The target is a DsbA oxidoreductase from Streptomyces, a member of a family known for thiol and disulfide chemistry. The site spans several helices and neighboring loops, mixing charged and hydrophobic side chains.

Target sequence: MTMSESSPAAAAAPVLDVWCELQCPDCRTALDDLRALRARYGDRLELRLRHFPLEKHRHSFAAAQAAEEALEQEQGWAYVEAVLGRVEELDRRGEPFLIEVARELGLDAEEFDTALIDGRHILIVDADHAEGKAIGVTGTPTYVIGGERLDGGKSQEGLRERIEEIADRLLAARED

The binder is an antibody Fv with these starting sequences: VH: QVQLQESGPGLVKPSQTLSLTCSFSGFSLSSTDSSVGWIRQPSGKGLEWLAYIYSKGDADYNPSLKSRLTISKDTSKNQVSLKITSVTAADTAVYFCARRDFGILDYWGQGTLVTVSS VL: DIQMTQSTSSLSASVGDRVTITCRASQRVLFNLAWYQQKPGKAVKLLIYYINNLQSGVPSRFSGSGSGTDYTLTISSLQQEDFATYFCQQGYVNPTTFGQGTKLEIK

Folding the sequences together gives this model.
């Protein structure tokens, strides 16, 4: 059942790219804004996860791969929110925690284990990371919408309002 | 092009402090996405990791040597330094610095020999 | 700590041979397993990262495989410049650890 049929913005919803990694406390803080954006726009704004693991965070790269597996199982954002909400457990426990969260969400935990062992999603995560560096991402979270890059890693004050301004402008332009 | 070069004293007397410097080019420690480590190899033996330093200045140390190790950086000079206190003959080795990229050591220096002898 | 074991310390082979070098981890290391080449007087060179990914500039005759705790580096047709010492490394947990090395010598 599609949700897009009643939306006036049906075919080419603007996209908010969210450059993030799952051991980042600032990405955890950003979840409030992402929930507010989802509540305000629904399907009229696509929130797209972009992987930007940080070398300093030892489980960051594995967690990005796990998030990609969750995206393939159609619960990507649910998984990201669950892991970020318990980031201290990821720090302490690593891979066992990533698999436990998949199980808690009813995902195929055996498939998660296989994906991490085989490095199934390495190329996707590497490609995101390289693209992020090429467009000037230096930390997380970083937002891209309408060609504008917005850095949220130090302060998120005013960022949701700016994202909303750009999203509203893009939606208005499509309507005409 | 990424390059790293070690420099050190060559000879150090027992009980002294060994100081090593890694100079590098082709990347910067001012990025949140880079780190540098030190690895040593005693003659005819395997590789032993000593320490990493991350772009924000945090460090990780090999637990078996941690009480004697200090790693530091000078971002403006593209340099990383390692100090090992109270050296003994067991610290005689070739010392390498290398760039770390998510657990992988993708570029290494040529190494510098340090001999601990009276 | 995760111990990396290369049970063969020395291996003799001829140019053109297919060579395999093995590495065993004392625990699972997930994807974070690498292979390095060391020649006297030269910087250590990364060959394979994340089990089976070839580093840029490394010839395609090198390949990596493995799962769980058992990993293999393969050289499909040995060349003269491939005589060197080869190390595996786990980057999953600190202390990062290396195998003892396998020296590949001319037969």

All structures here are models, and every verdict on binding comes from calculation, with no experiment behind it. Binder residues are labeled heavy or light and numbered sequentially along each chain. Each step makes one substitution in the current lead, the best design so far.

## Step 1: light Phe31Gln

Light Phe31, in CDR-L1, rests against target Phe61, Ala62, Gln65 and Ile122. What happens with glutamine in its place?

Prediction: The calculation disfavors it, and phenylalanine stays. The variant cannot be placed reliably on the target, but a flexible amide is probably a poor substitute for a ring on this largely nonpolar surface.

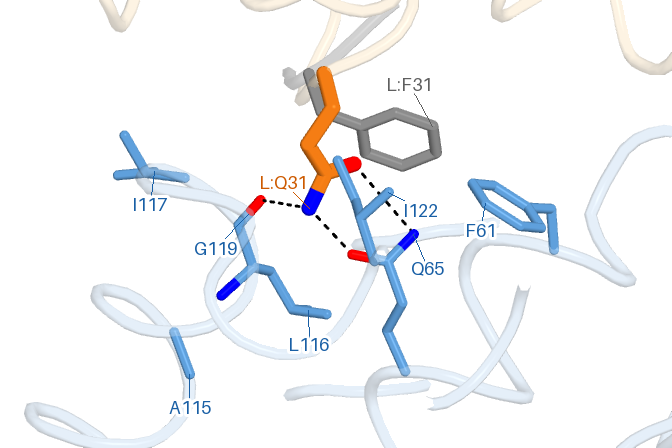
Light Phe31Gln, with the old side chain in gray, the new one in orange, and target residues including Phe61, Gln65 and Ile122 in blue. Here and below, any dashes link polar atoms that lie close in one sampled model; the text goes by what most predictions agree on, which may be fewer bonds.

## Step 2: light Leu30Trp

Next door, light Leu30 lies against target Glu95. How does the larger tryptophan fare?

Prediction: This variant is predicted to bind better and becomes the current lead. Light Trp30 keeps target Glu95 and also reaches Pro96, Ile99, Leu116 and Ile117, while light Tyr92 meets target Glu95. Covering this hydrophobic patch likely outweighs the loss of a salt bridge between light Arg28 and target Glu95.

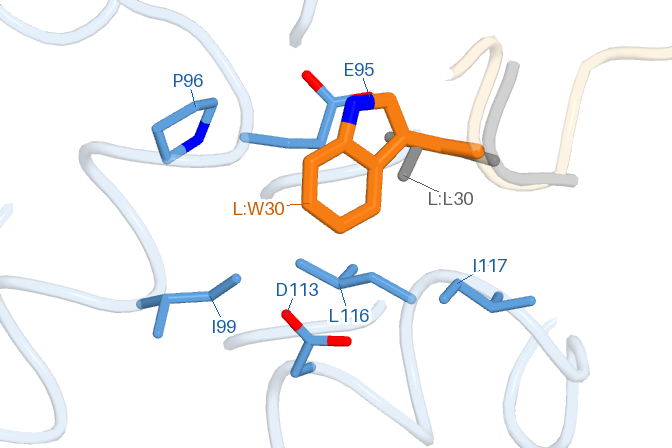
Light Leu30Trp with target Glu95, Pro96, Ile99, Leu116 and Ile117.

## Step 3: light Trp30Lys

Light Trp30 now covers both acidic target Glu95 and its nonpolar neighbors. What does lysine do here?

Prediction: The result is a large predicted loss, so tryptophan is kept. No dependable binding geometry emerges. Any attraction to the glutamate presumably cannot replace the broad nonpolar face of the indole ring.

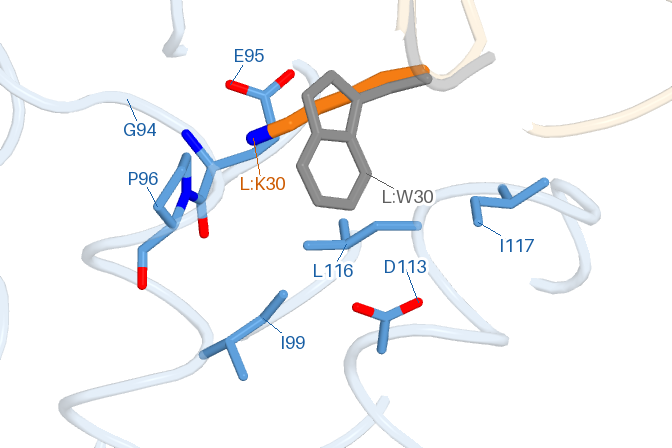
Light Trp30Lys, overlaid on the earlier design's pose, with target Glu95, Pro96, Leu116 and Ile117.

## Step 4: heavy Asp33Thr

In the current lead, heavy Asp33 of CDR-H1 contacts target Leu54 and Glu55 and hydrogen-bonds to the latter's backbone. What follows from a switch to threonine?

Prediction: The variant is predicted to bind far worse, and aspartate remains. Its placement is uncertain, so the cause can only be inferred. Threonine removes a negative charge near target Lys133, and its branched shape may fit poorly against the loop.

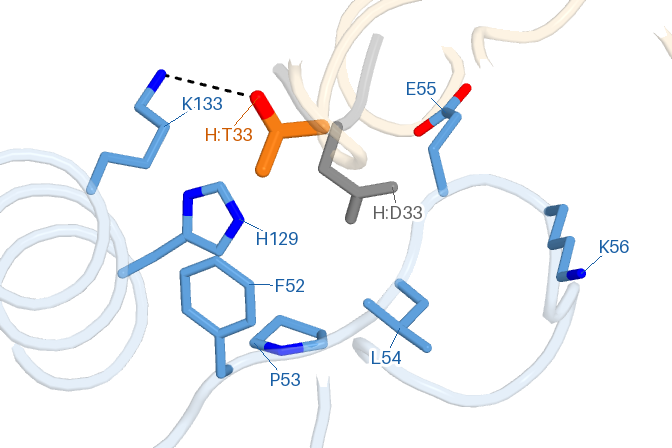
Heavy Asp33Thr with target Leu54, Glu55, His129 and Lys133.

## Step 5: light Asn94Arg

Light Asn94, in CDR-L3, only grazes target Arg58. How does arginine compare?

Prediction: It is disfavored by the calculation and set aside. Light Arg94 brings its positive charge close to target Arg58, and heavy Asp101 ends up near the likewise negative target Glu55. These repulsions probably outweigh a new contact between heavy Tyr54 and target Glu55.

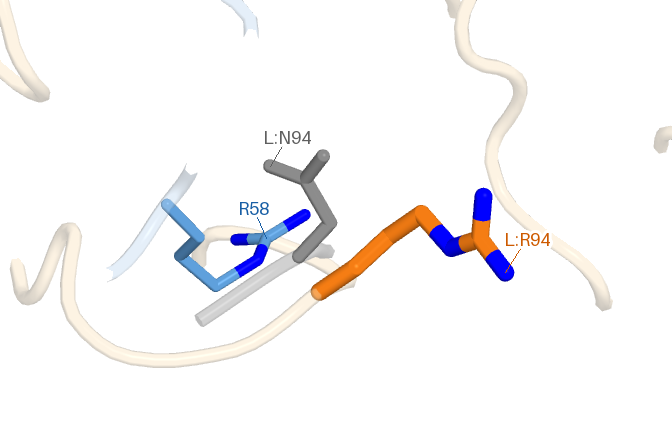
Light Asn94Arg beside target Arg58.

## Step 6: heavy Tyr54Asn

Heavy Tyr54, in CDR-H2, leans on target Lys56. What is the effect of the smaller asparagine?

Prediction: The calculation strongly disfavors it, leaving the current lead unchanged. The model gives no trustworthy arrangement for this complex. An aromatic ring can cradle a lysine and support its own loop, and asparagine may do neither well.

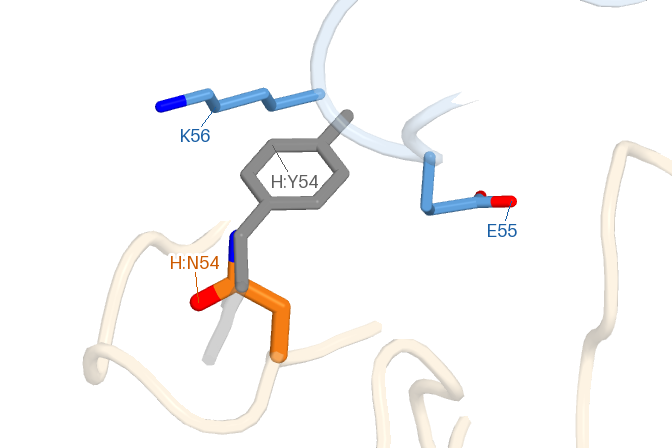
Heavy Tyr54Asn with target Glu55 and Lys56.

## Step 7: light Asn32Tyr

Light Asn32, in CDR-L1, makes no lasting contact with the target. What happens when it becomes tyrosine?

Prediction: A large predicted gain makes this the current lead. Light Tyr32 lies against target Glu95 and hydrogen-bonds to it, while light Phe31 regains contact with target Gln65 and Ile122. Filling unused space probably explains the gain. It comes despite costs: light Trp30 loses target Ile99, and target Lys56 parts from heavy Tyr54 and Asp58 and sits near the like charge of heavy Lys56.

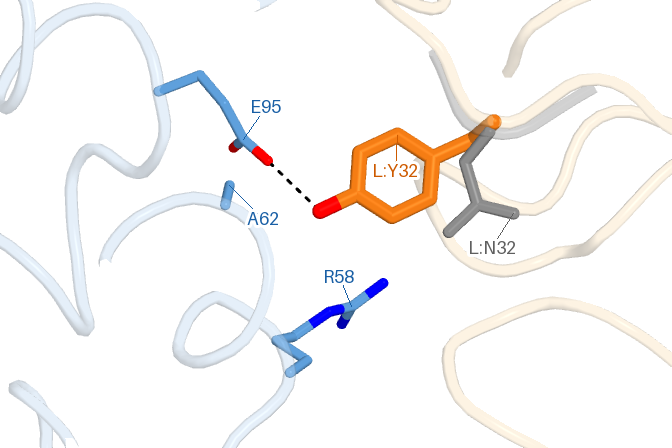
Light Asn32Tyr with target Arg58, Ala62 and Glu95.

## Step 8: heavy Gly103Glu

Heavy Gly103, in CDR-H3, has only marginal contact with target Glu55. What does adding a glutamate side chain do?

Prediction: Binding is predicted to be far worse, so glycine stays. The glutamate merely brushes target Arg58. Heavy Phe102 loses its backbone hydrogen bond to target Glu55, and light Arg28 comes away from target Ile117. The loop may need glycine's small size or flexibility to hold its shape.

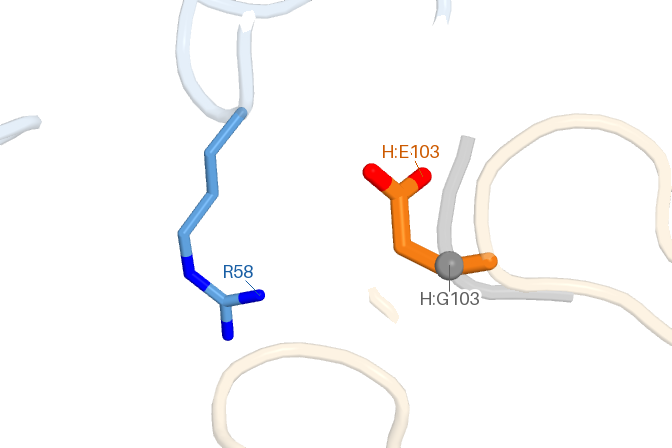
Heavy Gly103Glu with target Arg58.

## Step 9: heavy Ser34Arg

Heavy Ser34, in CDR-H1, sits just within reach of target Glu55. How does arginine fare there?

Prediction: This is a predicted loss, and serine is retained. The arginine ends up near positive target Lys133 and forms no salt bridge with Glu55. That repulsion seems to dominate, even though heavy Tyr54 and Asp58 recover their contacts with target Lys56.

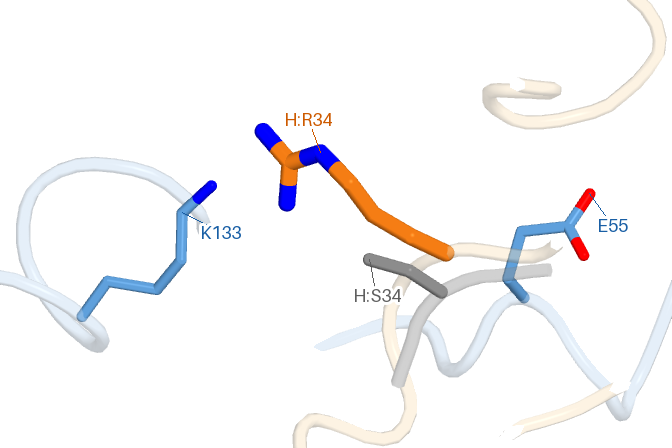
Heavy Ser34Arg with target Glu55 and Lys133.

## Step 10: heavy Ser31Gln

Heavy Ser31, also in CDR-H1, has no consistent partner on the target. What comes of the longer glutamine?

Prediction: Predicted binding is about the same, and the current lead stands. Glutamine finds no partner either, which suggests that this position lies outside the interface.

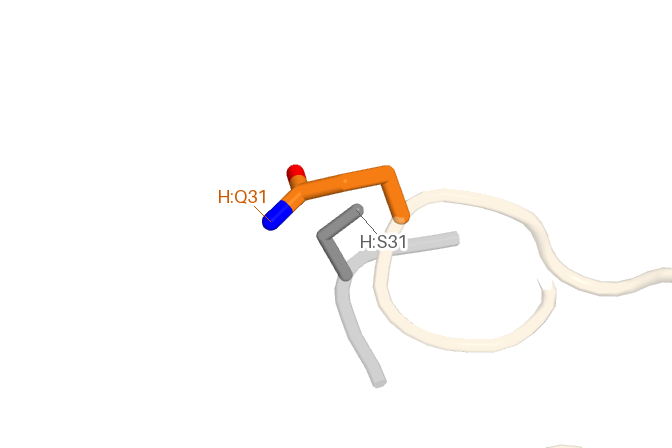
Heavy Ser31Gln, with no target residue near enough to draw.

## Step 11: heavy Lys56Asp

Heavy Lys56, in CDR-H2, lies against a target lysine that happens to share its number. What does reversing the binder's charge do?

Prediction: The calculation favors the substitution, and it joins the current lead. Heavy Asp56 forms a salt bridge with target Lys56. Heavy Asp58 regains its own bridge to that lysine, and heavy Tyr54 settles against it again. Turning repulsion into attraction likely lets all three engage together.

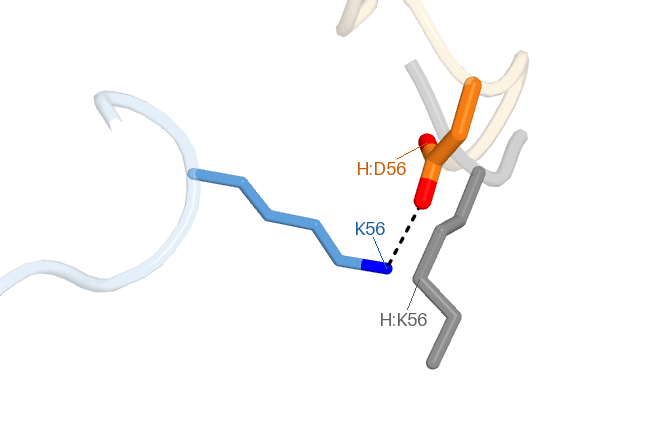
Heavy Lys56Asp with target Lys56.

## Step 12: heavy Asp101Glu

Heavy Asp101, in CDR-H3, scarcely contacts target Glu55. What if this acid grows by one carbon?

Prediction: The calculation is essentially indifferent, so the substitution is not adopted. Glutamate also only skims target Glu55. Heavy Thr32 gains a hydrogen bond to that residue's backbone as heavy Arg100 loses one, and the backbone of light Gly91 bonds to target Arg58. These shifts appear to roughly cancel.

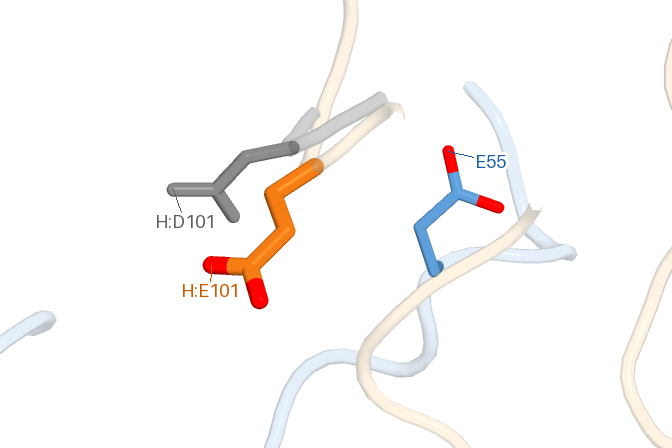
Heavy Asp101Glu with target Glu55.

## Step 13: heavy Asp58Glu

Heavy Asp58, in CDR-H2, touches target Lys56 and forms a salt bridge with it. How does the same lengthening play out here?

Prediction: There is little predicted change, and aspartate stays. The glutamate holds no steady contact with the target, so the contacts alone do not explain the tie. Perhaps heavy Asp56 already satisfies the lysine's charge.

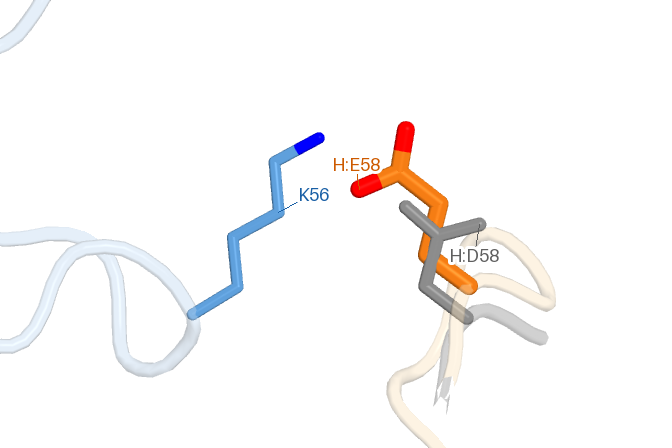
Heavy Asp58Glu with target Lys56.

## Step 14: heavy Asp101Arg

Heavy Asp101 still makes only glancing contact with target Glu55. What happens with arginine?

Prediction: The variant is predicted to bind better and becomes the current lead. Heavy Arg101 forms a salt bridge with target Asp126, and the backbones of heavy Thr32 and target Glu55 hydrogen-bond. Since a longer acid makes little difference, positive charge combined with reach is the likely cause.

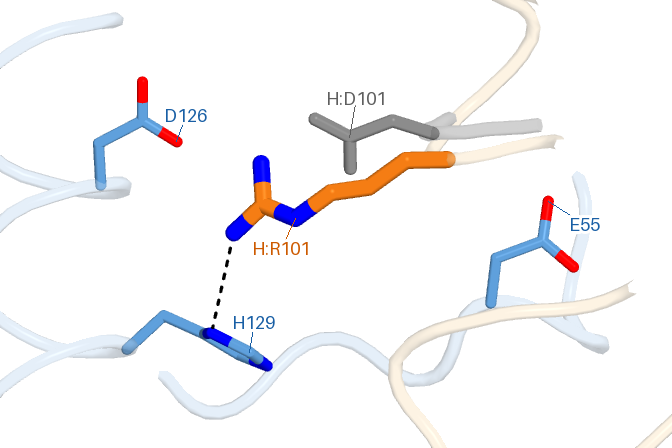
Heavy Asp101Arg with target Glu55, Asp126 and His129.

## The resulting design

The best design of the series carries light Leu30Trp, light Asn32Tyr, heavy Lys56Asp and heavy Asp101Arg. It is predicted to bind far better than the start, and its interface is modeled with confidence.

Final sequences: VH: QVQLQESGPGLVKPSQTLSLTCSFSGFSLSSTDSSVGWIRQPSGKGLEWLAYIYSDGDADYNPSLKSRLTISKDTSKNQVSLKITSVTAADTAVYFCARRRFGILDYWGQGTLVTVSS VL: DIQMTQSTSSLSASVGDRVTITCRASQRVWFYLAWYQQKPGKAVKLLIYYINNLQSGVPSRFSGSGSGTDYTLTISSLQQEDFATYFCQQGYVNPTTFGQGTKLEIK

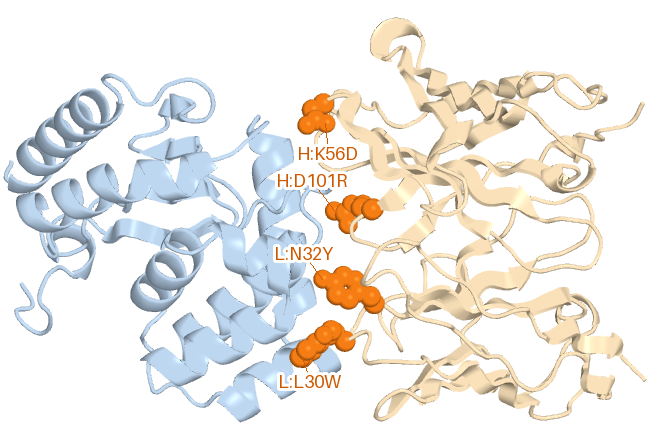
The whole final complex, with the target in pale blue, the binder in pale orange and the side chains that differ from the start as orange spheres.

## What this target wants

On the light chain, the predictions favor a run of aromatic residues. Light Trp30 covers target Glu95, Pro96 and Leu116, light Phe31 sits on the patch around target Phe61, and light Tyr32 adds hydrogen bonds to target Glu95 and the Arg58 backbone.

On the heavy chain, they favor complementary charges: heavy Asp56, alongside the ring of heavy Tyr54, at target Lys56; heavy Asp33 at target Lys133; and heavy Arg101 at target Asp126. Heavy Ser35, Arg100 and Phe102 surround target Glu55 in the model, though no step tests them. Heavy positions 31 and 58 tolerate the substitutions tried.

The predictions argue against trading the rings at light 30, light 31 or heavy 54 for polar side chains, replacing heavy Asp33 with threonine, or putting glutamate in place of heavy Gly103. They also disfavor arginine at light 94 or heavy 34, where it meets the target's own positive charges.